# Substitutions in a minibinder against a Ruoffia helix-turn-helix regulator

The target was a helix-turn-helix transcriptional regulator from Ruoffia.

Target sequence: MSMDHDACANLLKSISHPIRLSLVKVLSDCEEMSVGSIQKVLDLPQSTVSQQLMKLKQVNAVSTRREGTRIYYKLIDHRIKQIIEIL

Starting binder: SPALEAELERLADRFVRAVRRGEDAREVFRELLRVFVRLAKEDFDVLAYLDFVFFENGLLVVDDDEDEEESEQARLYRQEYREARAEILANQ

The predicted pose of the binder on its target:
């Protein structure tokens, strides 16, 4: 068995930011959340939350669902959830 | 306002299609921003919606310190969008 070091590094990089860690922790506890709801829970600027969620989407750590002009985010990478539980 | 939300979605779709085709989208972009500013004062999720649309279509760059490409067209729209966002947030 060999590990794909590039894939593992990208996974770890995706959560190696204090705000992104907070986002994945919140999303691991909830099924899905809108940006507005996440902003209220974390008390962070909305533009910051949006930008960091986009980074998580780029690496397929989260999925999105559109409902009109609302975007809901859901954590879908179970490895990230397991990593958060260890920490 | 359901009517304004539907108009925002229509304008966003038209804008994205024009940009993908390499067409001049400045007029539809200005109209999109006018509707966006009105709606975003009432609902912060509207801001996230337009960020999402622009990011998915390569018109918004999240972090200039990463490996990313930015066309001259995207830079112009990004600057104007950032100014509109700043205006909305300053009125909070």
């Amino acid at each position: 068995m060999s590990m794909d070091h590039d894939a593992c590094a990208n996974l770890l990089k995706s959560i190696s930011h204090p705000i992104r860690l907070s986002l994945v922790k919140v999303l691991s506890d909830c099924e899905e959340m809108s940006v507005g709801s996440i902003q209220k829970v974390l008390d962070l600027p909305q533009s910051t939350v949006s930008q960091q969620l986009m980074k998580l989407k780029q690496v397929n750590a989260v999925s999105t669902r559109r409902e009109g002009t609302r975007i809901y985010y859901k954590l879908i990478d179970h490895r990230i959830k397991q990593i958060i539980e260890i920490l | 306002s359901p009517a304004l939300e539907a108009e925002l979605e229509r304008l966003a779709d038209r804008f994205v299609r024009a940009v993908r085709r390499g067409e001049d989208a400045r007029e539809v972009f200005r109209e999109l921003l006018r509707v966006f500013v009105r709606l975003a004062k009432e609902d912060f999720d509207v801001l996230a919606y337009l960020d999402f649309v622009f990011f998915e279509n390569g018109l918004l760059v999240v972090d200039d310190d990463e490996d990313e490409e930015e066309s001259e067209q995207a830079r112009l729209y990004r600057q104007e969008y950032r100014e509109a966002r700043a205006e909305i947030l300053a009125n909070q």

All structures and outcomes here were predicted, and none was checked by experiment.

Step 1. D51L+F55L ranked worse than the starting sequence. Both positions lay on the binder's third helix, where Asp51 had rested against target Ser50, and Phe55 against target Met54 and Gln58. The variant could not be placed reliably, so its contacts were unknown. Either the lost polar group or the lost aromatic ring could have been responsible.

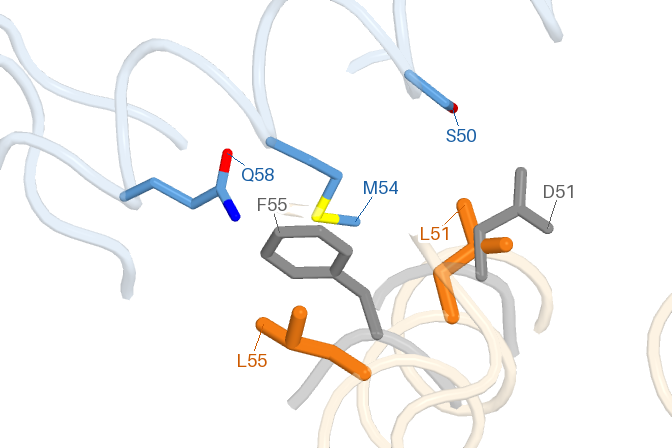
D51L+F55L laid onto the parent pose near target Ser50, Met54 and Gln58, with old side chains gray, new ones orange and target residues blue. Here and below, any dashes link polar atoms that lie close in one sampled model; a bond that most other predictions lack is treated as absent in the text.

Step 2. F52E+F55I+D63E was predicted to impair binding and was discarded. Binder Phe52 had sat among target Met54, Lys57, Thr64 and Ile71, while Asp63, in a binder loop, had paired with target Lys55. No dependable new arrangement emerged. A carboxylate in the partly hydrophobic site of Phe52 was a plausible liability, though the ring at position 55 disappeared too.

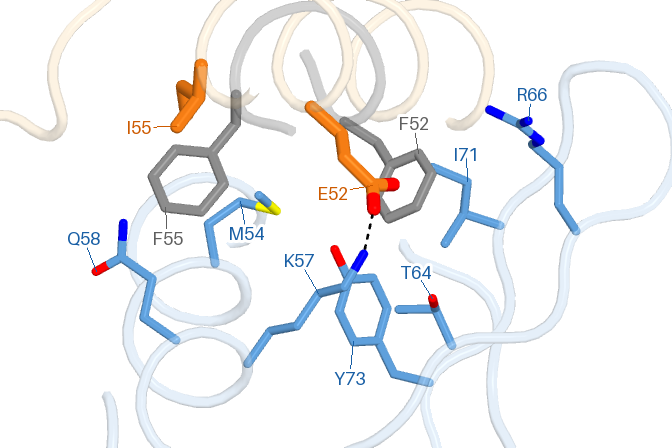
F52E+F55I with target residues including Met54, Lys57, Thr64 and Ile71.

Step 3. A48D+E66Q ranked better and became the parent sequence. On the third helix, Ala48 had touched only target Val35. Aspartate kept that contact, reached target Arg70 and Ile71, and hydrogen-bonded to target Gln46. The binder shifted, gaining a hydrogen bond from its Asp51 to target Ser50 and a backbone one from its Tyr49 to target Thr69, while its Asp45 lost the bond to target Gly36. Binder loop position 66 had no lasting contact either way, so Asp48 was the likelier contributor, although it was not tested alone.

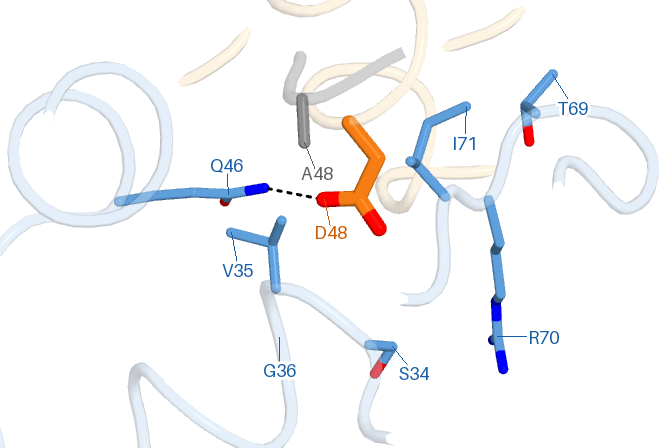
A48D with target residues including Val35, Gln46, Arg70 and Ile71.

Step 4. F55L+D63P+Q79R was predicted to destabilize the complex relative to the new parent. Binder Phe55 had lain across target Gln51 and Met54, whereas Asp63 had only grazed target Lys55, and Gln79, on the fourth helix, had no regular partner. The variant's placement was uncertain. Removing the ring was the most direct change to the interface, but proline could also have constrained the loop.

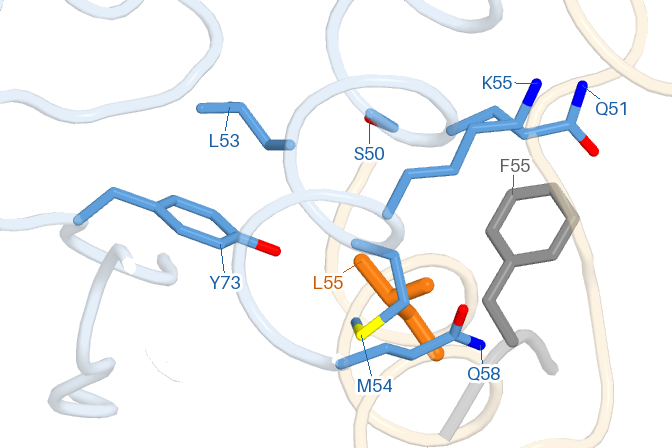
F55L laid onto the parent pose, with target Gln51, Met54 and their neighbours.

Step 5. With L47F+F55L, the design ranked worse, and the parent sequence stayed. Binder Leu47 had leaned on target Gln46, and Phe55 on target Gln51 and Met54. No trustworthy model showed where the replacements went. The repeated setbacks with Leu55 suggested that a broad aromatic face suited this surface better, although crowding by Phe47 was also possible.

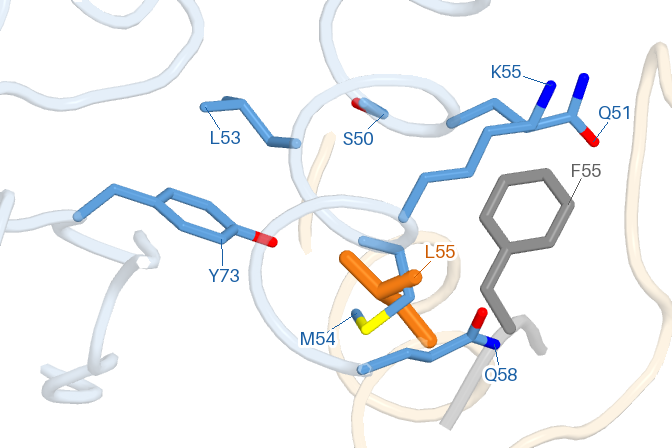
F55L superposed on the parent pose near target Ser50, Gln51, Met54 and Gln58.

Step 6. L8I+D45Y ranked about level with the parent sequence and was not retained. On the third helix, Asp45 had formed a salt bridge with target Arg70; tyrosine lay against that arginine and the adjacent Thr69 instead. On the first helix, Ile8 lost leucine's faint contact with target Thr69. Binder Tyr49 exchanged its backbone hydrogen bond for one to target Arg66, and binder Asp51 and Arg85 bonded to target Gln46. These gains may have offset the missing charge pair.

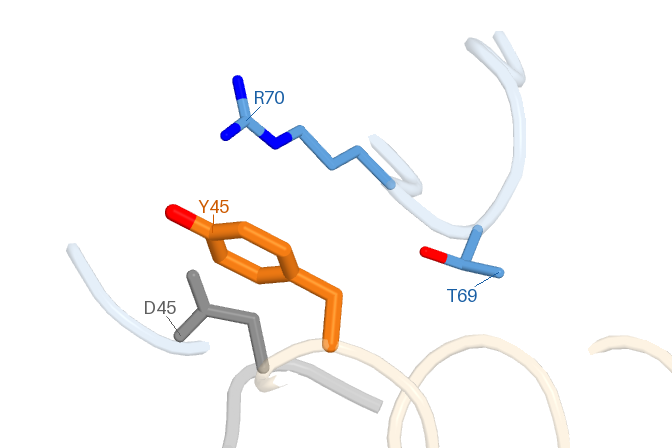
D45Y beside target Thr69 and Arg70.

Step 7. D51E+L60W+D65Q ranked far worse. Binder Asp51 had hydrogen-bonded to target Ser50, and in the following loop Asp65 had paired with target Arg20, while Leu60 had no persistent contact. The variant had no well-defined placement. Glutamate preserved the charge at position 51 but may have overreached the serine; the lost salt bridge and the bulky tryptophan were other candidates.

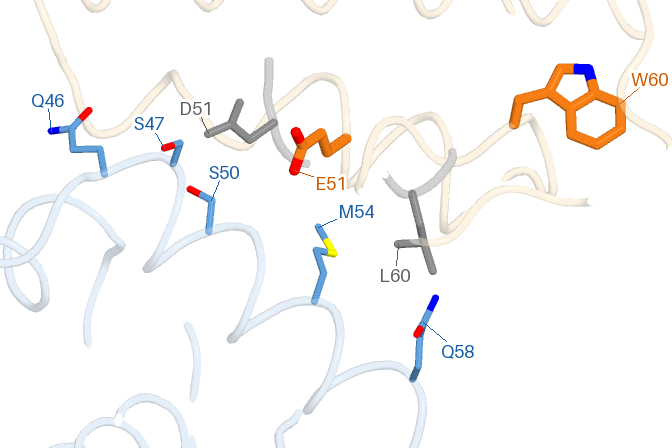
D51E+L60W with target residues including Gln46, Ser50 and Met54.

Step 8. D45E+V61P+D64E was predicted to stabilize the complex and was carried forward. Binder Glu45 kept the salt bridge to target Arg70 on a longer side chain, while loop residues Pro61 and Glu64 did not engage the target. The binder moved, letting its Asp43 also pair with Arg70, its Asp51 bond to target Gln46 and its Glu5 meet target Thr69. Some contacts lapsed, including binder Phe52 with target Met54. Fuller pairing around the arginine may have helped, as might a stiffer loop.

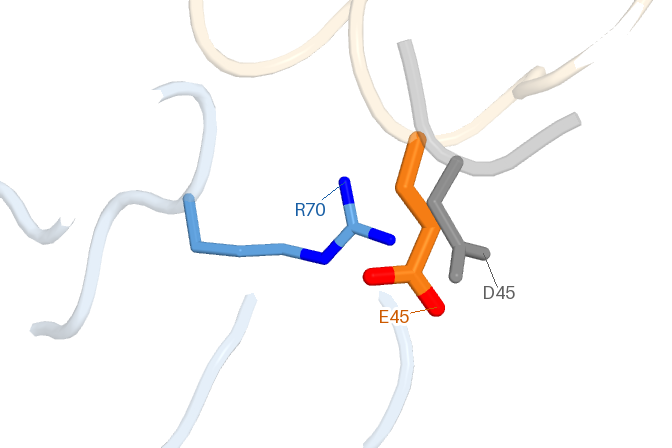
D45E beside target Arg70.

Step 9. D51G+F55L was predicted to impair binding severely. In the new parent, binder Asp51 had hydrogen-bonded to target Gln46 and Ser50, and Phe55 had covered target Met54. Glycine offered no side chain for those bonds and may have loosened the helix, while leucine offered less surface. This remained an inference, since the variant's position was unresolved.

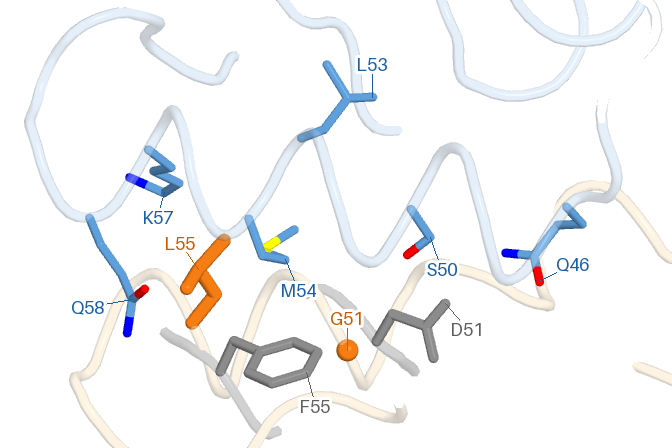
D51G+F55L laid onto the parent pose near target Gln46, Ser50 and Met54.

Step 10. D43E+D63R ranked far worse than the parent sequence. Binder Asp43, just before the third helix, had formed a salt bridge with target Arg70, and Asp63 had no regular partner. A longer acid may have fitted poorly, or the new arginine may have been repelled by target Lys55. Without a reliable complex, these possibilities could not be separated.

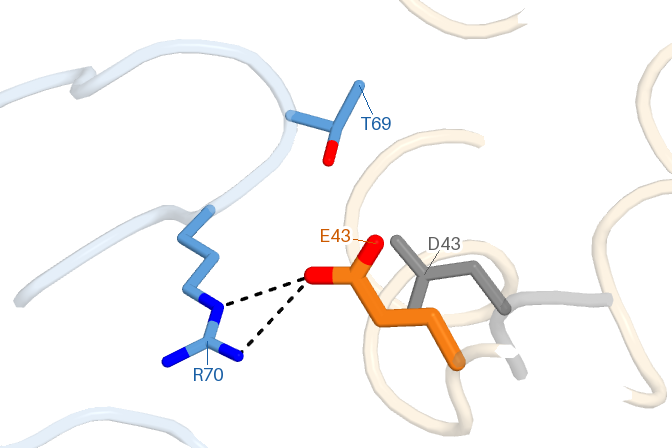
D43E beside target Thr69 and Arg70.

Step 11. For V46L+F52L+E56A, the prediction was a strongly destabilized complex. Along the third helix, Val46 had touched target Thr69, Phe52 had rested on target Thr64 and Ile71, and Glu56 had paired with target Lys57. The new contacts could not be established, but alanine could not form a salt bridge and leucine probably filled less space than the ring.

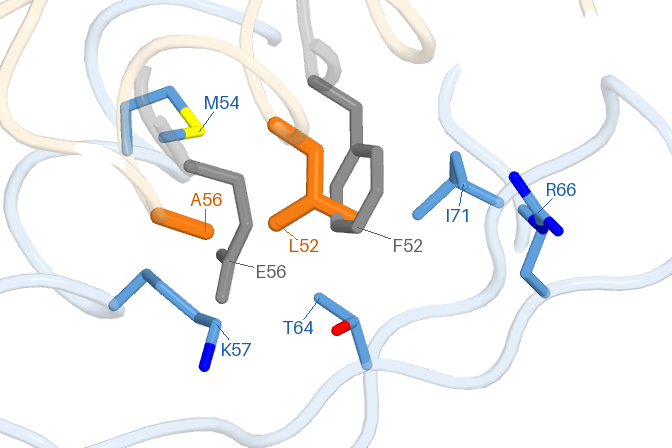
F52L+E56A with target Met54, Lys57, Thr64, Arg66 and Ile71.

Step 12. Y49L+F52Y+F55K ranked far worse. Binder Tyr49 had hydrogen-bonded to target Arg66 and lain against target Thr69 and Ile71, while binder Phe52 and Phe55 had together covered target Thr64, Ile71 and Met54. The variant found no convincing position. Its substitutions removed the ring at 49 and brought a hydroxyl and a charge to largely nonpolar contacts, any of which could have been costly.

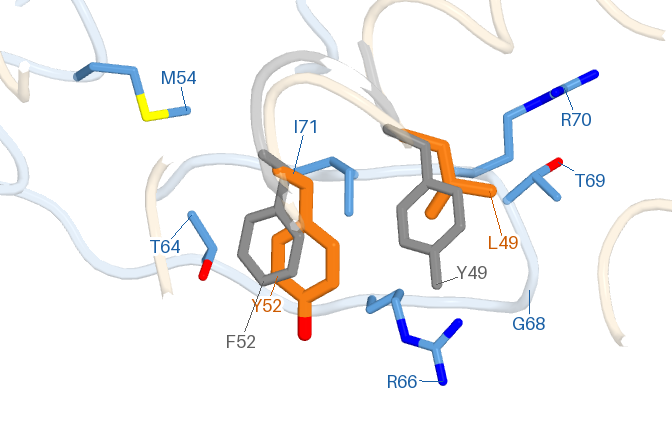
Y49L+F52Y laid onto the parent pose near target Thr64, Arg66, Thr69 and Ile71.

Step 13. P61Y+R85Q was predicted to impair binding and was set aside. Binder Tyr61 only brushed target Gln51 and Met54, and Gln85, on the fourth helix, kept arginine's hydrogen bond to target Gln46. Binder Glu45 traded its salt bridge with target Arg70 for a hydrogen bond to target Ser34, and binder Asp48 lost its bond to Gln46. Contacts at the substituted positions did not explain the decline.

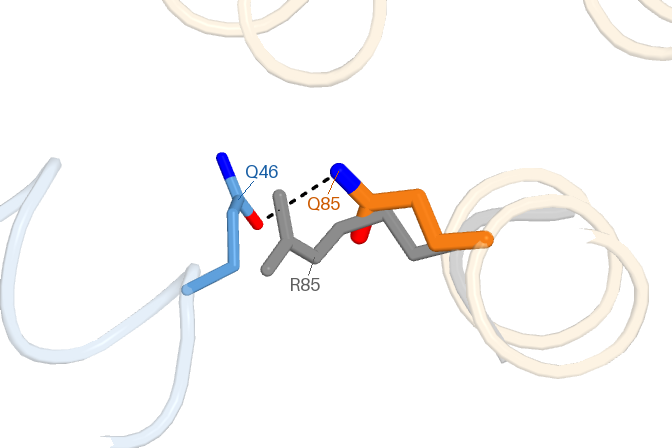
R85Q beside target Gln46, with the parent binder laid onto the new pose.

Step 14. E45D+Y49L+F52V ranked much worse. It shortened the acid that had paired with target Arg70 and removed the rings that had covered target Thr64, Arg66, Thr69 and Ile71. No secure placement resulted. Smaller aliphatic side chains probably covered these target strands and their connecting loop poorly, though the shorter acid may have contributed.

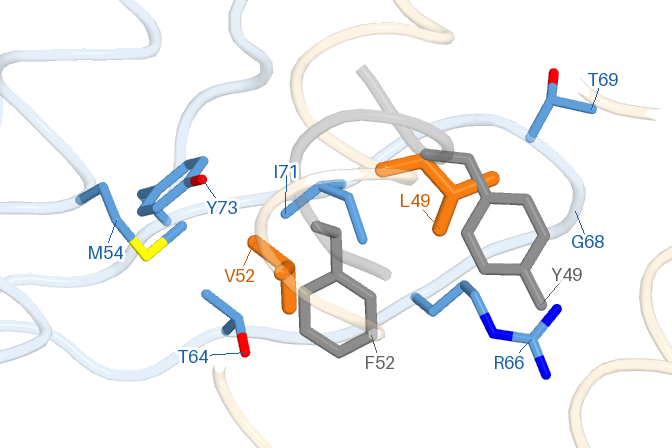
Y49L+F52V with target residues including Thr64, Arg66, Thr69 and Ile71.

Step 15. L8K+E45D was predicted to destabilize the complex greatly. Binder Leu8 had made only glancing contact with target Thr69, and Glu45 had paired with target Arg70; the variant's contacts were indeterminate. Earlier parents had accommodated Asp45, which cast suspicion on placing lysine near the target's arginines. Alternatively, the shifted binder may have come to depend on glutamate's reach.

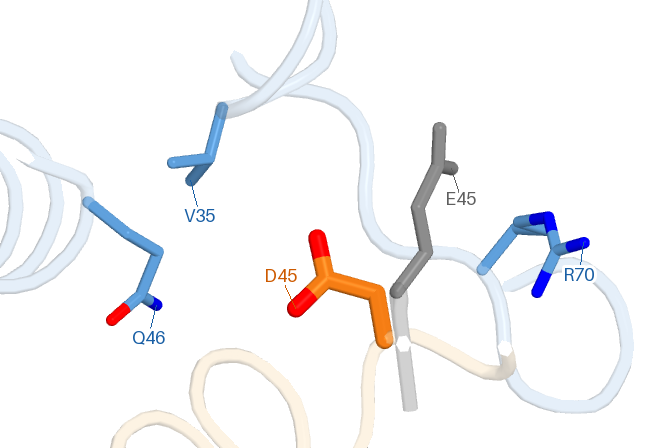
E45D laid onto the parent pose with target Val35, Gln46 and Arg70.

Step 16. E5N+L8I left the ranking essentially unchanged, and the parent sequence was kept. Binder Asn5 touched target Thr69 as glutamate had, and Ile8 gave up a marginal contact with the same threonine. This edge of the interface apparently tolerated modest changes and did not require a charge at position 5.

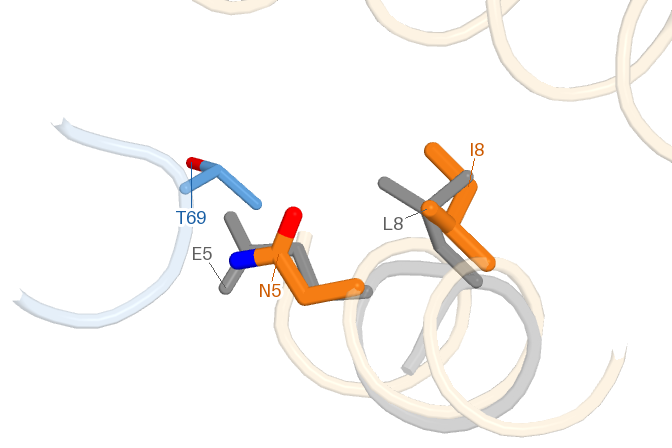
E5N+L8I near target Thr69.

Step 17. Y81K+R85Q ranked far better and became the parent sequence. On the fourth helix, Tyr81 had made no consistent contact, but Lys81 hydrogen-bonded to target Gln46, replacing the bond from Arg85; Gln85 only skimmed that residue. Binder Phe52 also regained target Met54. As in step 13, binder Glu45 exchanged its salt bridge for a bond to target Ser34, and Asp48 lost its bond to Gln46. Because that step shared R85Q and ranked worse, Lys81, a long, flexible donor, was the likelier source of the gain, though it may have needed Gln85 alongside it.

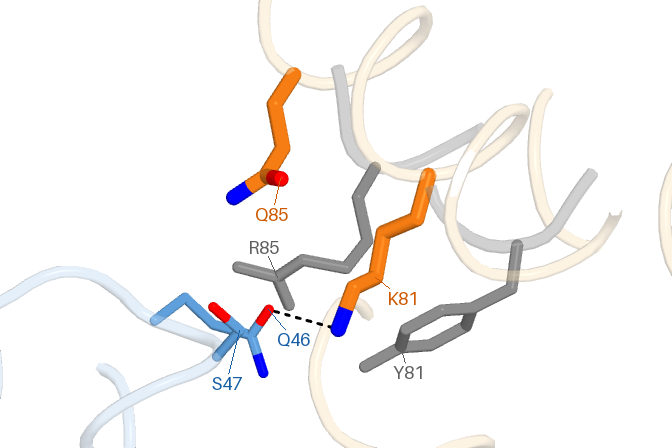
Y81K+R85Q near target Gln46 and Ser47, with the parent binder laid onto the new pose.

Step 18. R30E+D63P was predicted to impair binding sharply. Binder position 30, on the second helix, had no stable contact before or after, and Pro63 lost aspartate's slight contacts with target Gln51 and Lys55. Binder Val62 also left Lys55, and Phe55 moved from target Gln51 toward Gln58. Proline may have distorted the loop, or the charge reversal may have unsettled the binder, but these small contact changes did not explain so large a drop.

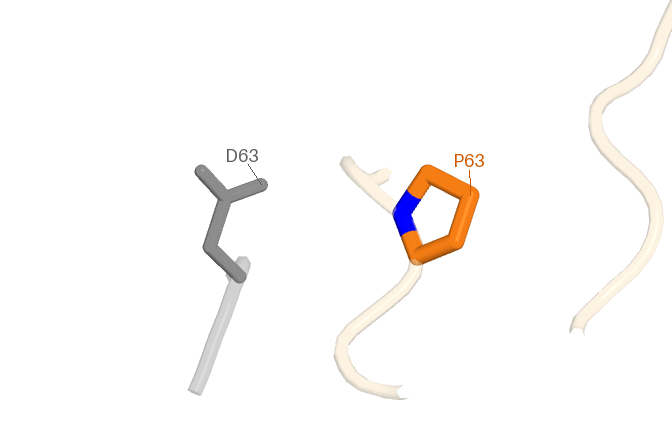
D63P with the parent binder laid onto the new pose and no target residue near enough to draw.

Step 19. D51N+K81E ranked far worse and was discarded. Binder Asp51 had hydrogen-bonded to target Gln46 and Ser50, and binder Lys81 to the same glutamine. The variant could not be positioned with any certainty. Asparagine removed a charge and glutamate replaced a donor with an acceptor, so together they plausibly disrupted the network around Gln46.

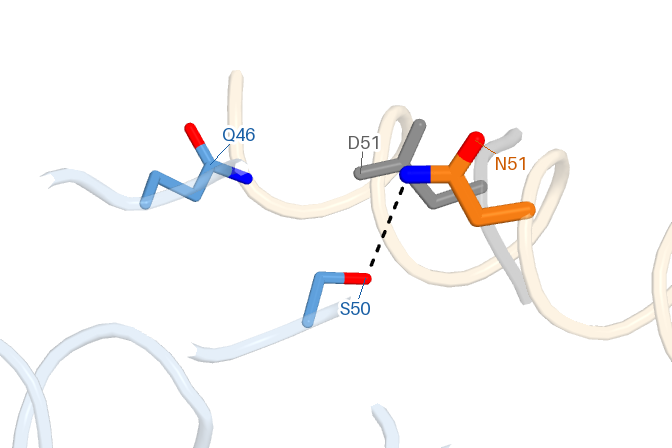
D51N beside target Gln46 and Ser50.

The best design was that of step 17, carrying D45E+A48D+V61P+D64E+E66Q+Y81K+R85Q. It ranked far better than the start, and its interface was predicted with confidence.

Final sequence: SPALEAELERLADRFVRAVRRGEDAREVFRELLRVFVRLAKEDFEVLDYLDFVFFENGLLPVDEDQDEEESEQARLYRQEKREAQAEILANQ

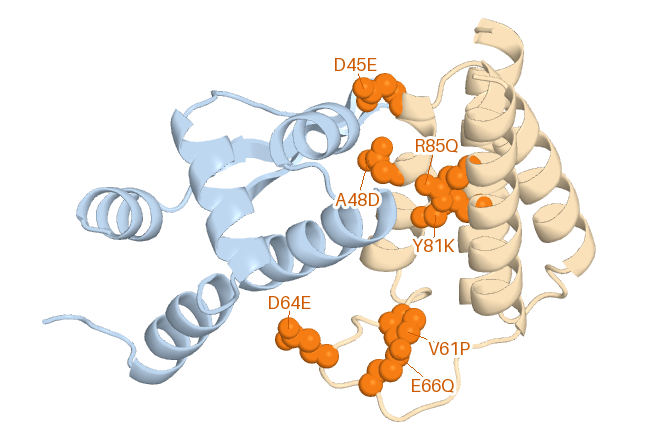
The final complex, with the target pale blue, the binder pale orange and side chains that differ from the start as orange spheres.

The predictions favored a binder whose third helix carried the interface with aromatic side chains: Tyr49 against target Arg66 and Thr69, Phe52 against target Met54, Thr64 and Ile71, and Phe55 against target Ser50, Gln51 and Met54. Beside these, they favored a short acid at binder position 51 for target Gln46 and Ser50, and a lysine donor at 81, accompanied by Gln85. Asp48 and Glu45 arrived in improving steps and ended near target Val35 and Arg70, respectively. Other binder acids matched the target's positive charges, with Glu9, Asp43 and Glu56 meeting target Arg66, Arg70 and Lys57 in turn.

The predictions disfavored variants that replaced any of those aromatics or Asp51, even conservatively, and those with proline at binder position 63 or glutamate at 81. Asn5, Ile8 and, in an earlier parent, Tyr45 were tolerated without benefit. Since every step combined substitutions, the best-supported preferences were the recurring ones, for keeping Asp51, Phe52 and Phe55.